# Tuning a minibinder against translation initiation factor IF-3

Target, IF-3: MPVIEKKRTRDLPQINERIRFPKIRVIDTDGSQLGILTPQEALQLAEEKELDLVLLSDKADPPVCRIMDYGKYKFEQEKKAREARKKQHTADVKEVKMRYKIEEHDYNVRVKQAERFLKDGDKVKATVMFRGREIQHSDLAEDLLKRMATDLEPFGEVQQAPKKEGRNMMMLISPKK

Starting binder, 63 residues in three helices: GPSPQDILGGLILLFLVELRRERLRATSDPEKARQYRENIATYFQVLRQMFTEDEIRELAKRV

Folding the sequences together gives this model.
């Protein structure tokens, strides 16, 4: 039955052993082309270097793959994206979700994450989720969001005060300049 | 919410965490063990820069 579960994860990334094309065009770490290889040949080259074989394009014929340290690549990509956002004043909205009964430790984790997002120049949407008749506890959820706003005051400013939205209560915090 | 590209990148990082954990369990070479632990730490550093803890948990269910 493993085949059925693999169908449920159809969007899993094609990397290393998961690359299953008959032939691929392979780009080495330095950008030079190694030519057209089988995935097995390319994977062996990547493994000898303790690197990863990564699918870049499945729409090319043959598909294009690159041998790289994916962790390093992604770290630099994220760093560049964050620097570009600051220069262009482009901000994402990051969502932090919790229940009104959130335990103290889990609350502190979410505050730390929100702080990090605000320091990066992103807005934070803080959401308290309700189930069934829990909506009658909206006063407690509002108090929780107000506490979070106070805890984040050094890093952000409330743009949207706590309000009910569907089966949730939400607040929006913008980063301070 | 996270873009499709961010989601793909996150799934790749989580898959690599599992691959490096598997290699860490299999190796007796202390230099390789150190390297694999360092790789895993780097992958989580990037994940936490891209996603909330809840988002990482949800992505991990798909790997």
């Amino acid at each position: 039955m493993p085949v059925i579960e693999k169908k449920r994860t159809r969007d899993l990334p094609q990397i290393n052993e998961r690359i299953r094309f008959p032939k691929i065009r392979v780009i080495d770490t330095d950008g030079s082309q190694l030519g057209i290889l089988t995935p097995q040949e390319a994977l062996q080259l990547a493994e000898e270097k303790e690197l990863d074989l990564v699918l870049l394009s499945d729409k090319a014929d043959p598909p294009v793959c690159r041998i790289m340290d994916y962790g390093k690549y992604k770290f630099e990509q994220e760093k560049k994206a964050r620097e570009a956002r600051k220069k262009q004043h482009t901000a994402d909205v990051k969502e932090v979700k919790m229940r009104y009964k959130i335990e103290e430790h889990d609350y502190n984790v979410r505050v730390k994450q929100a702080e990090r997002f605000l320091k990066d120049g992103d807005k934070v949407k803080a959401t308290v989720m309700f189930r069934g008749r829990e909506i009658q506890h909206s006063d407690l959820a509002e108090d929780l969001l107000k506490r979070m706003a106070t805890d984040l005051e050094p890093f952000g400013e409330v743009q949207q005060a706590p309000k009910k939205e569907g089966r949730n209560m939400m607040m929006l915090i913008s980063p301070k300049k | 919410g996270p873009s499709p590209q961010d989601i793909l990148g996150g799934l790749i990082l989580l898959f690599l965490v599992e691959l490096r954990r598997e290699r860490l369990r299999a190796t007796s070479d202390p230099e390789k063990a150190r390297q694999y632990r360092e790789n895993i730490a780097t992958y989580f550093q990037v994940l936490r820069q891209m996603f909330t803890e809840d988002e990482i948990r949800e992505l991990a269910k798909r790997v």

The site combines a target loop carrying P13, I15 and R18, an acidic patch at E50 and D52, and a helix running through Y70, G71, K74, F75 and E78. The binder's helix 1 lays hydrophobic side chains across the loop and target Y70, while its R20 and R23 pair with target D52 and E50. Its helix 2 lies along the target helix.

All structures and binding effects here are predicted by computation, not measured in a laboratory. Each step mutates the running best, initially the starting binder, and is compared with it. Only improvements are carried forward.

## The periphery and the proline patch

Step 1 evaluates N39K, which is predicted to hurt binding badly. Binder N39, in helix 2, has no stable target contact, yet the variant cannot be placed reliably. The contacts do not explain why.

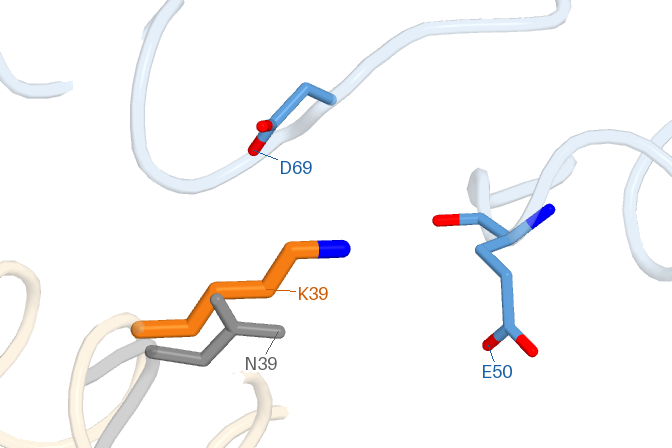
N39K laid onto the earlier pose, with the old side chain gray, the new one orange and target E50 and D69 blue. Throughout, dashed lines are the polar contacts of just the one model drawn; the text goes by what most predictions agree on, which may be fewer bonds.

With G1L in step 2, the modelled interaction is severely undermined. The binder's first residue only grazes target V93, too little to explain why leucine leaves the binding mode uncertain.

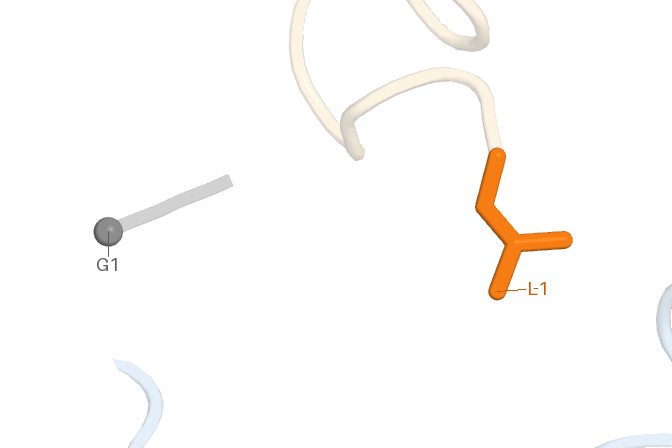
G1L laid onto the earlier pose, with no target residue close enough to draw.

Step 3, L11F, is a predicted affinity-reducing change. Binder L11 rests on target P13, whereas the variant finds no dependable placement. A rigid ring may fit poorly here.

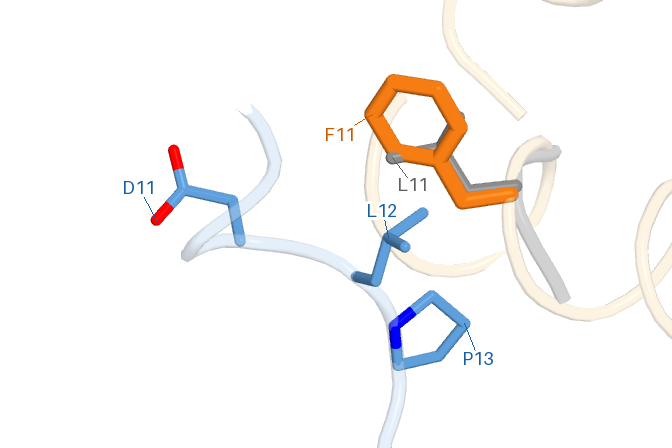
L11F laid onto the earlier pose, beside target D11, L12 and P13.

According to the model, I12L in step 4 likely diminishes binding. Binder I12 sits against target P13 and Y70, and with leucine the complex becomes ill-defined. The two side chains are isomers, so branching probably matters.

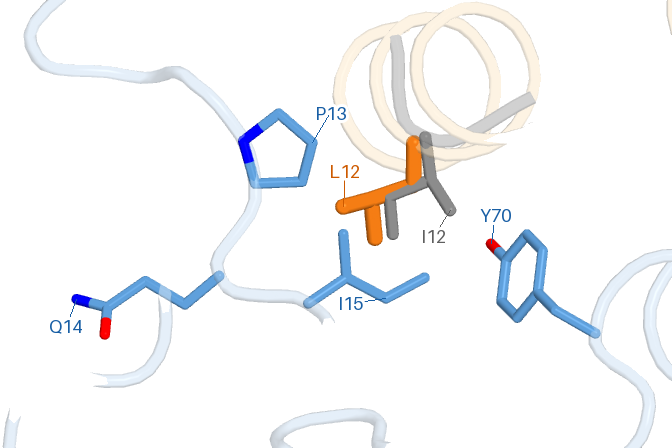
I12L laid onto the earlier pose, near target P13, I15 and Y70.

## Along the target's helix and loop

In step 5, the computed effect of L8Y/Q45A/V46A/Q49R on binding is about neutral. Binder Y8 keeps leucine's contact with target P13. Both alanines lie against target F75, though position 46 loses target K74. Binder R49 presses on target E78, which glutamine only skimmed, but approaches the positive target R82. Gains and losses may cancel.

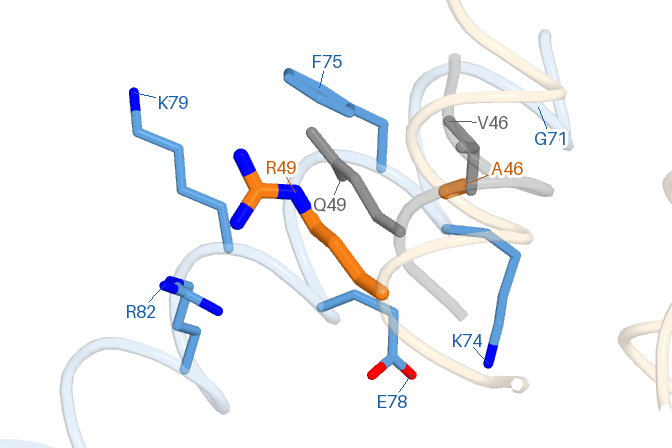
Q49R and V46A near target K74, F75, E78 and R82.

Step 6 evaluates L19D, which is predicted to help binding greatly and becomes the running best. Binder L19, in helix 1, only brushes target N16, while the aspartate sits near target E17, a like charge that cannot explain the gain. Elsewhere, binder Q49 now meets target R82 and binder K61 gains a backbone hydrogen bond to target R8, so the benefit may be indirect.

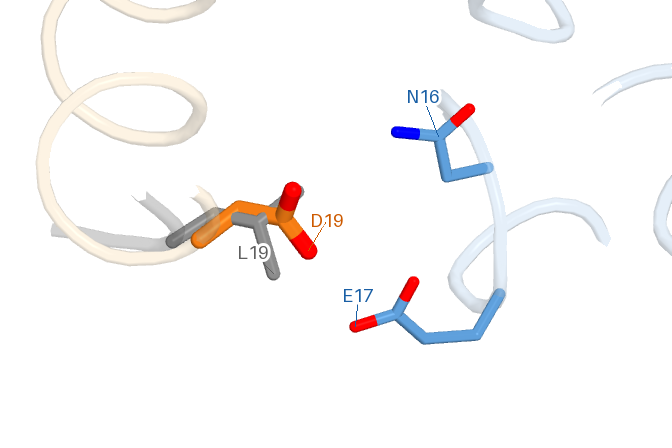
L19D beside target N16 and E17.

With G9A/F15E/A41E/M50K in step 7, the modelled interaction is strongly undermined. Binder F15 and M50 trade packing against target R18 and K74 for salt bridges to target R18 and E78. Positions 9 and 41 remain marginal, and the two contacts gained elsewhere in step 6 disappear. The new charge pairs may not repay the cost of shedding water.

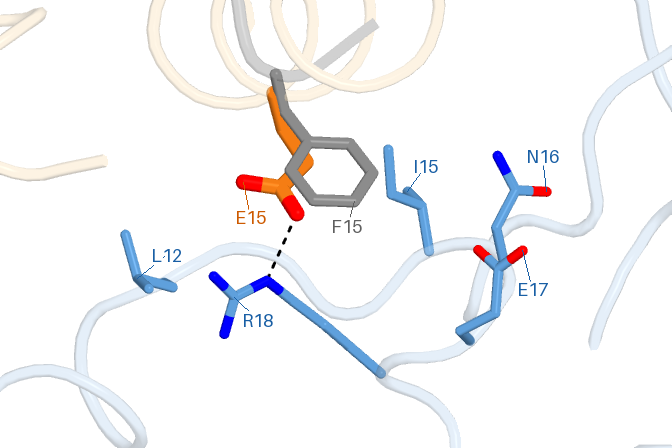
F15E near target I15, E17 and R18.

Step 8, F15A/L16N/R23K/K32M, is predicted to reduce affinity sharply. Binder positions 15 and 16 give up their packing on target I15, R18, D52 and Y70, and positions 23 and 32 lose salt bridges to target E50. The binder sits differently, its N16 hydrogen-bonding to target R66. Removing so many anchors together plausibly dislodges it.

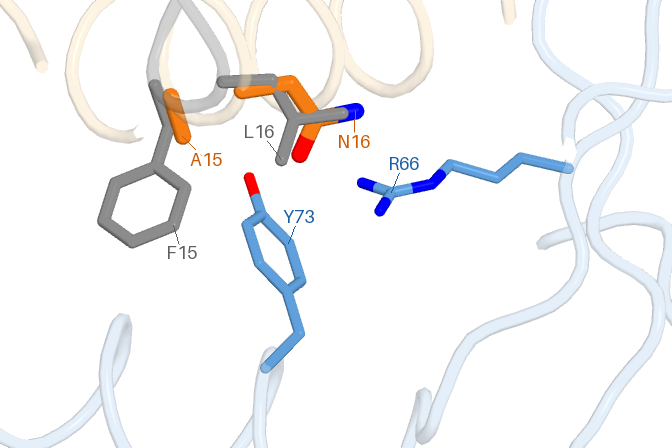
L16N and F15A near target R66 and Y73, with the old binder laid onto the new pose.

From the model, L13Y/K32N/Q49D/E53Q in step 9 likely diminishes binding greatly. Beforehand, binder L13 contacts target Y70 and K74, binder K32 pairs with target E50, and binder Q49 engages target R82, while position 53 hardly participates. Afterward no convincing complex emerges, and no single mutation can be blamed.

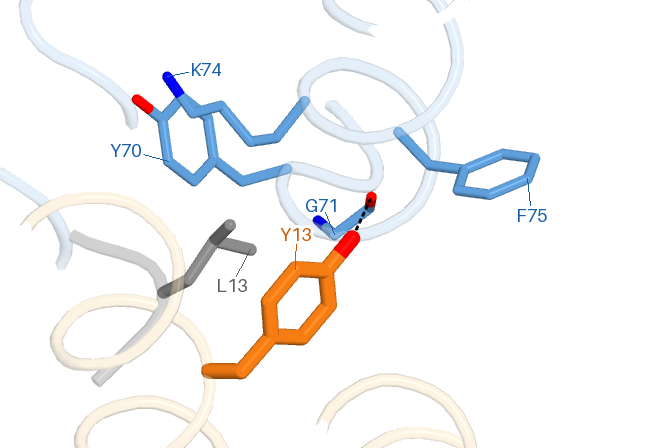
L13Y among target Y70, G71, K74 and F75.

In step 10, the computed effect of Y43F on binding is highly detrimental. Binder Y43 lies over target G71, where the absence of a side chain leaves room for a ring. Removing just the hydroxyl makes the placement unreliable, suggesting a polar role that this contact does not reveal.

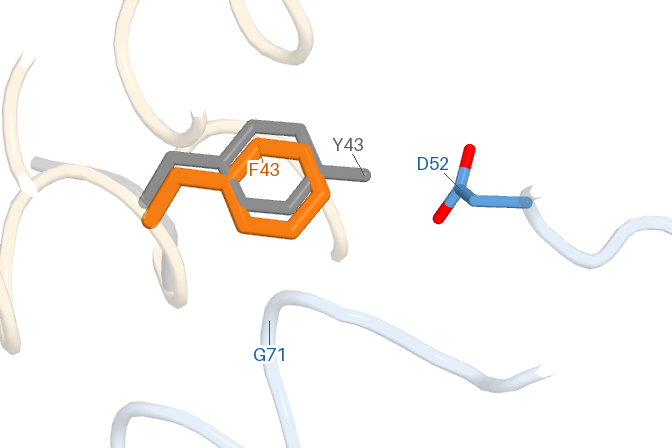
Y43F laid onto the earlier pose, near target D52 and G71.

## The hydrophobic center and its neighbors

Step 11 evaluates L16I/E18R/R20K/Q49R, which is expected to hurt binding badly. Binder I16 retains leucine's partners and position 18 stays out of contact, but K20 drops the salt bridge to target D52. Binder R49 exchanges a backbone hydrogen bond with target R82 for a like-charge encounter. These polar losses may outweigh a new bridge from binder R23 to target E47.

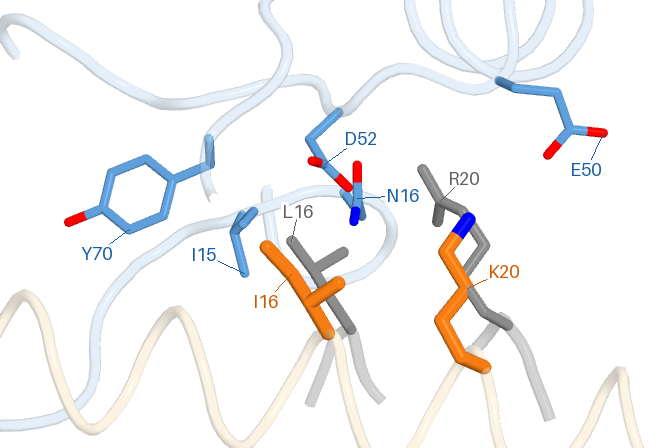
L16I and R20K near target I15, D52 and Y70.

With F15M/Q45A/Q49R/V63Q in step 12, the modelled interaction is essentially undisturbed. Binder M15 keeps target R18 and swaps target I15 for P13, while positions 45 and 63 disengage. Binder R49 again nears target R82, but a salt bridge to target D120 perhaps compensates.

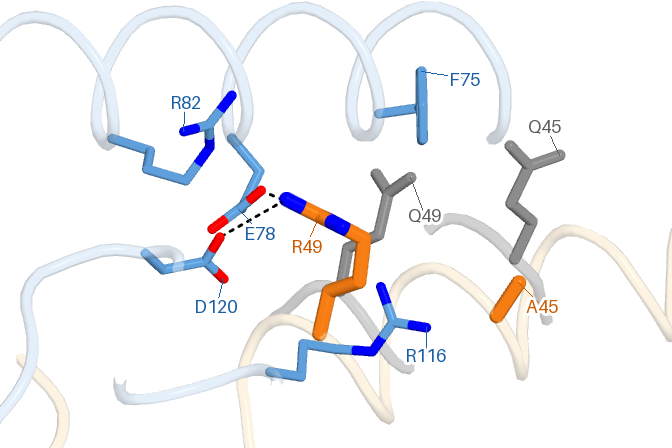
Q49R and Q45A near target F75, R82 and D120.

Step 13, F15L, is a predicted affinity-enhancing change and joins L19D in the running best. Phenylalanine contacts target I15 and R18, whereas leucine contacts target P13 and R18. The smaller hydrophobic side chain may nest better in the loop. Binder K61 loses its hydrogen bond, which therefore seems dispensable.

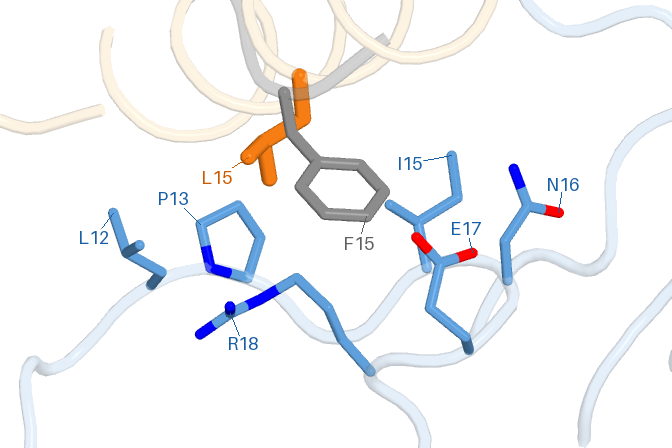
F15L beside target P13, I15 and R18.

By the model's account, G9E in step 14 likely has little effect on binding. Glycine scarcely reaches the target, while glutamate lies along target K74 and forms a salt bridge with it. Exposed charge pairs often add little because water competes for them, which may apply here. The mutation is not kept.

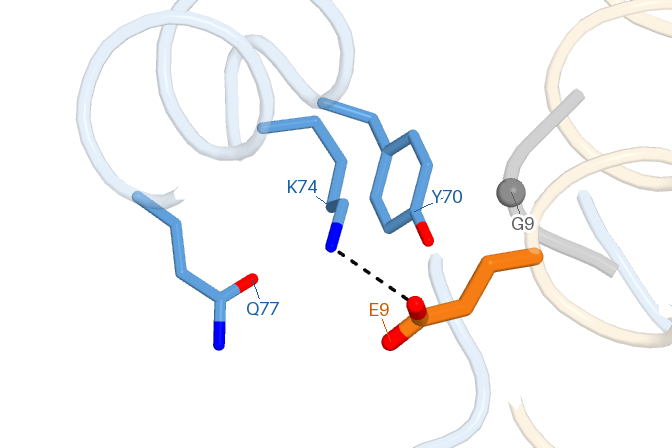
G9E near target Y70, K74 and Q77.

In step 15, the predicted effect of L15I/K32H/E53G/D54W on binding is detrimental. Binder I15 holds target P13 but loses target R18, positions 32 and 54 lose salt bridges to target E50 and R110, and the binder shifts. Any of these could contribute, as could a flexible glycine in helix 3.

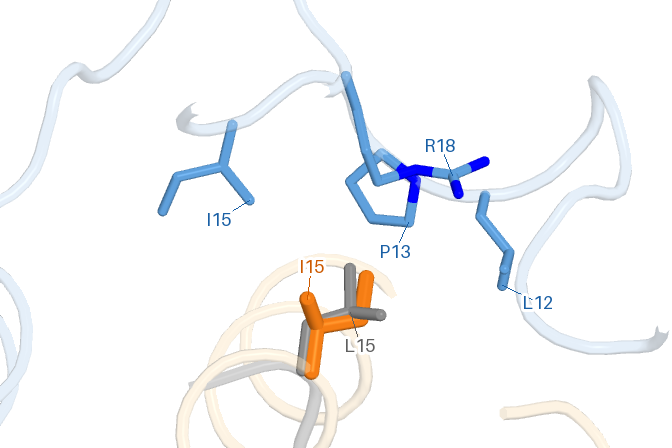
L15I near target P13, I15 and R18.

Step 16 evaluates G9Q/L13F/L16F/R62E, which is predicted to hurt binding severely. Binder positions 9 and 62 start with only glancing contacts, but both leucines meet target Y70, and L16 also reaches target I15 and D52. The variant has no trustworthy placement, possibly because two added rings overcrowd the center.

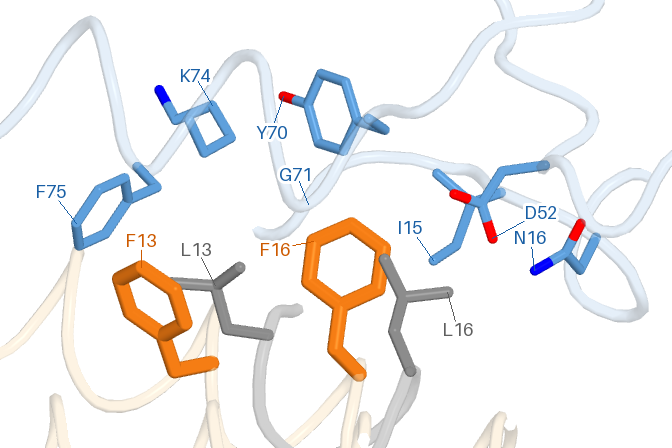
L16F and L13F near target I15, D52, Y70 and K74.

## The charged flanks

With L8Y/G9E/R23K/Q35R in step 17, the modelled interaction is reinforced, and all four mutations enter the running best. Binder Y8 stays on target P13, and binder E9 pairs with target K74. Position 23 gives up its bridge to target E50, but the previously idle position 35 supplies one. Binder L11 and Q45 also gain contacts with target L12 and F75. G9E alone was neutral, so the gain presumably needs other members of the set.

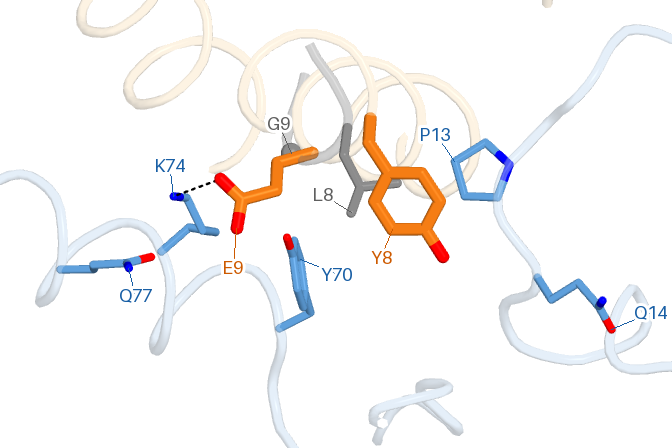
G9E and L8Y near target P13, Y70 and K74.

Step 18, M50Y, is a predicted affinity-reducing change. Binder M50 spans target K74 and E78, whereas tyrosine adds a hydrogen bond to E78 but loses K74. Flexible methionine may better follow the carbon stems of both charged side chains.

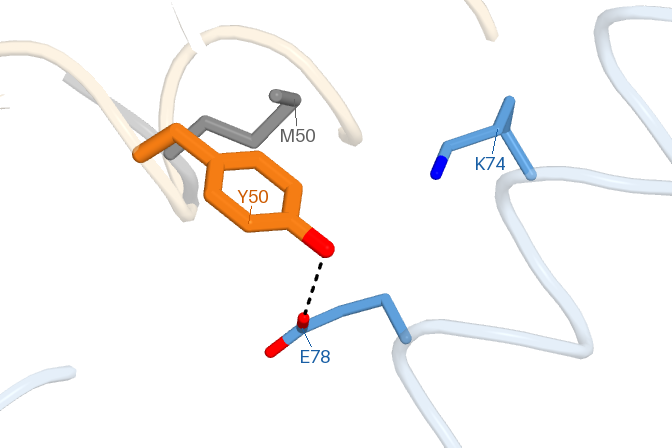
M50Y beside target K74 and E78, with the old binder laid onto the new pose.

## The whole interface

The best design carries L8Y/G9E/F15L/L19D/R23K/Q35R and is predicted to bind far better than the start.

Final binder: GPSPQDIYEGLILLLLVEDRREKLRATSDPEKARRYRENIATYFQVLRQMFTEDEIRELAKRV

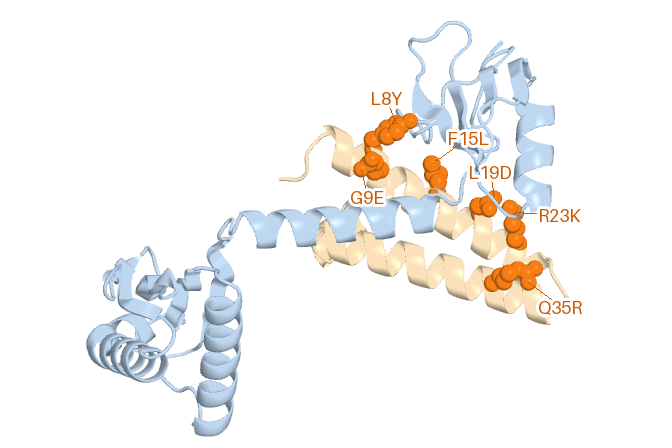
The final complex, with the target pale blue, the binder pale orange and side chains that differ from the start as orange spheres.

The predictions favor an aliphatic face on binder helix 1, with L11, I12, L13, L15 and L16 covering target P13, I15 and Y70. Single mutations support leucine over phenylalanine at 11 and 15, and isoleucine over leucine at 12. They also strongly favor aspartate over leucine at 19, for reasons the contacts leave open. On helix 2, they favor tyrosine at 43 over target G71 and methionine at 50 across target K74 and E78.

Around this center, the favored design pairs binder R20 with target D52, binder R35 with target E50 and binder E9 with target K74, though none is shown to help by itself. The predictions argue against N39K and G1L, against added rings in the center and, less certainly, against trading central packing for polar contacts.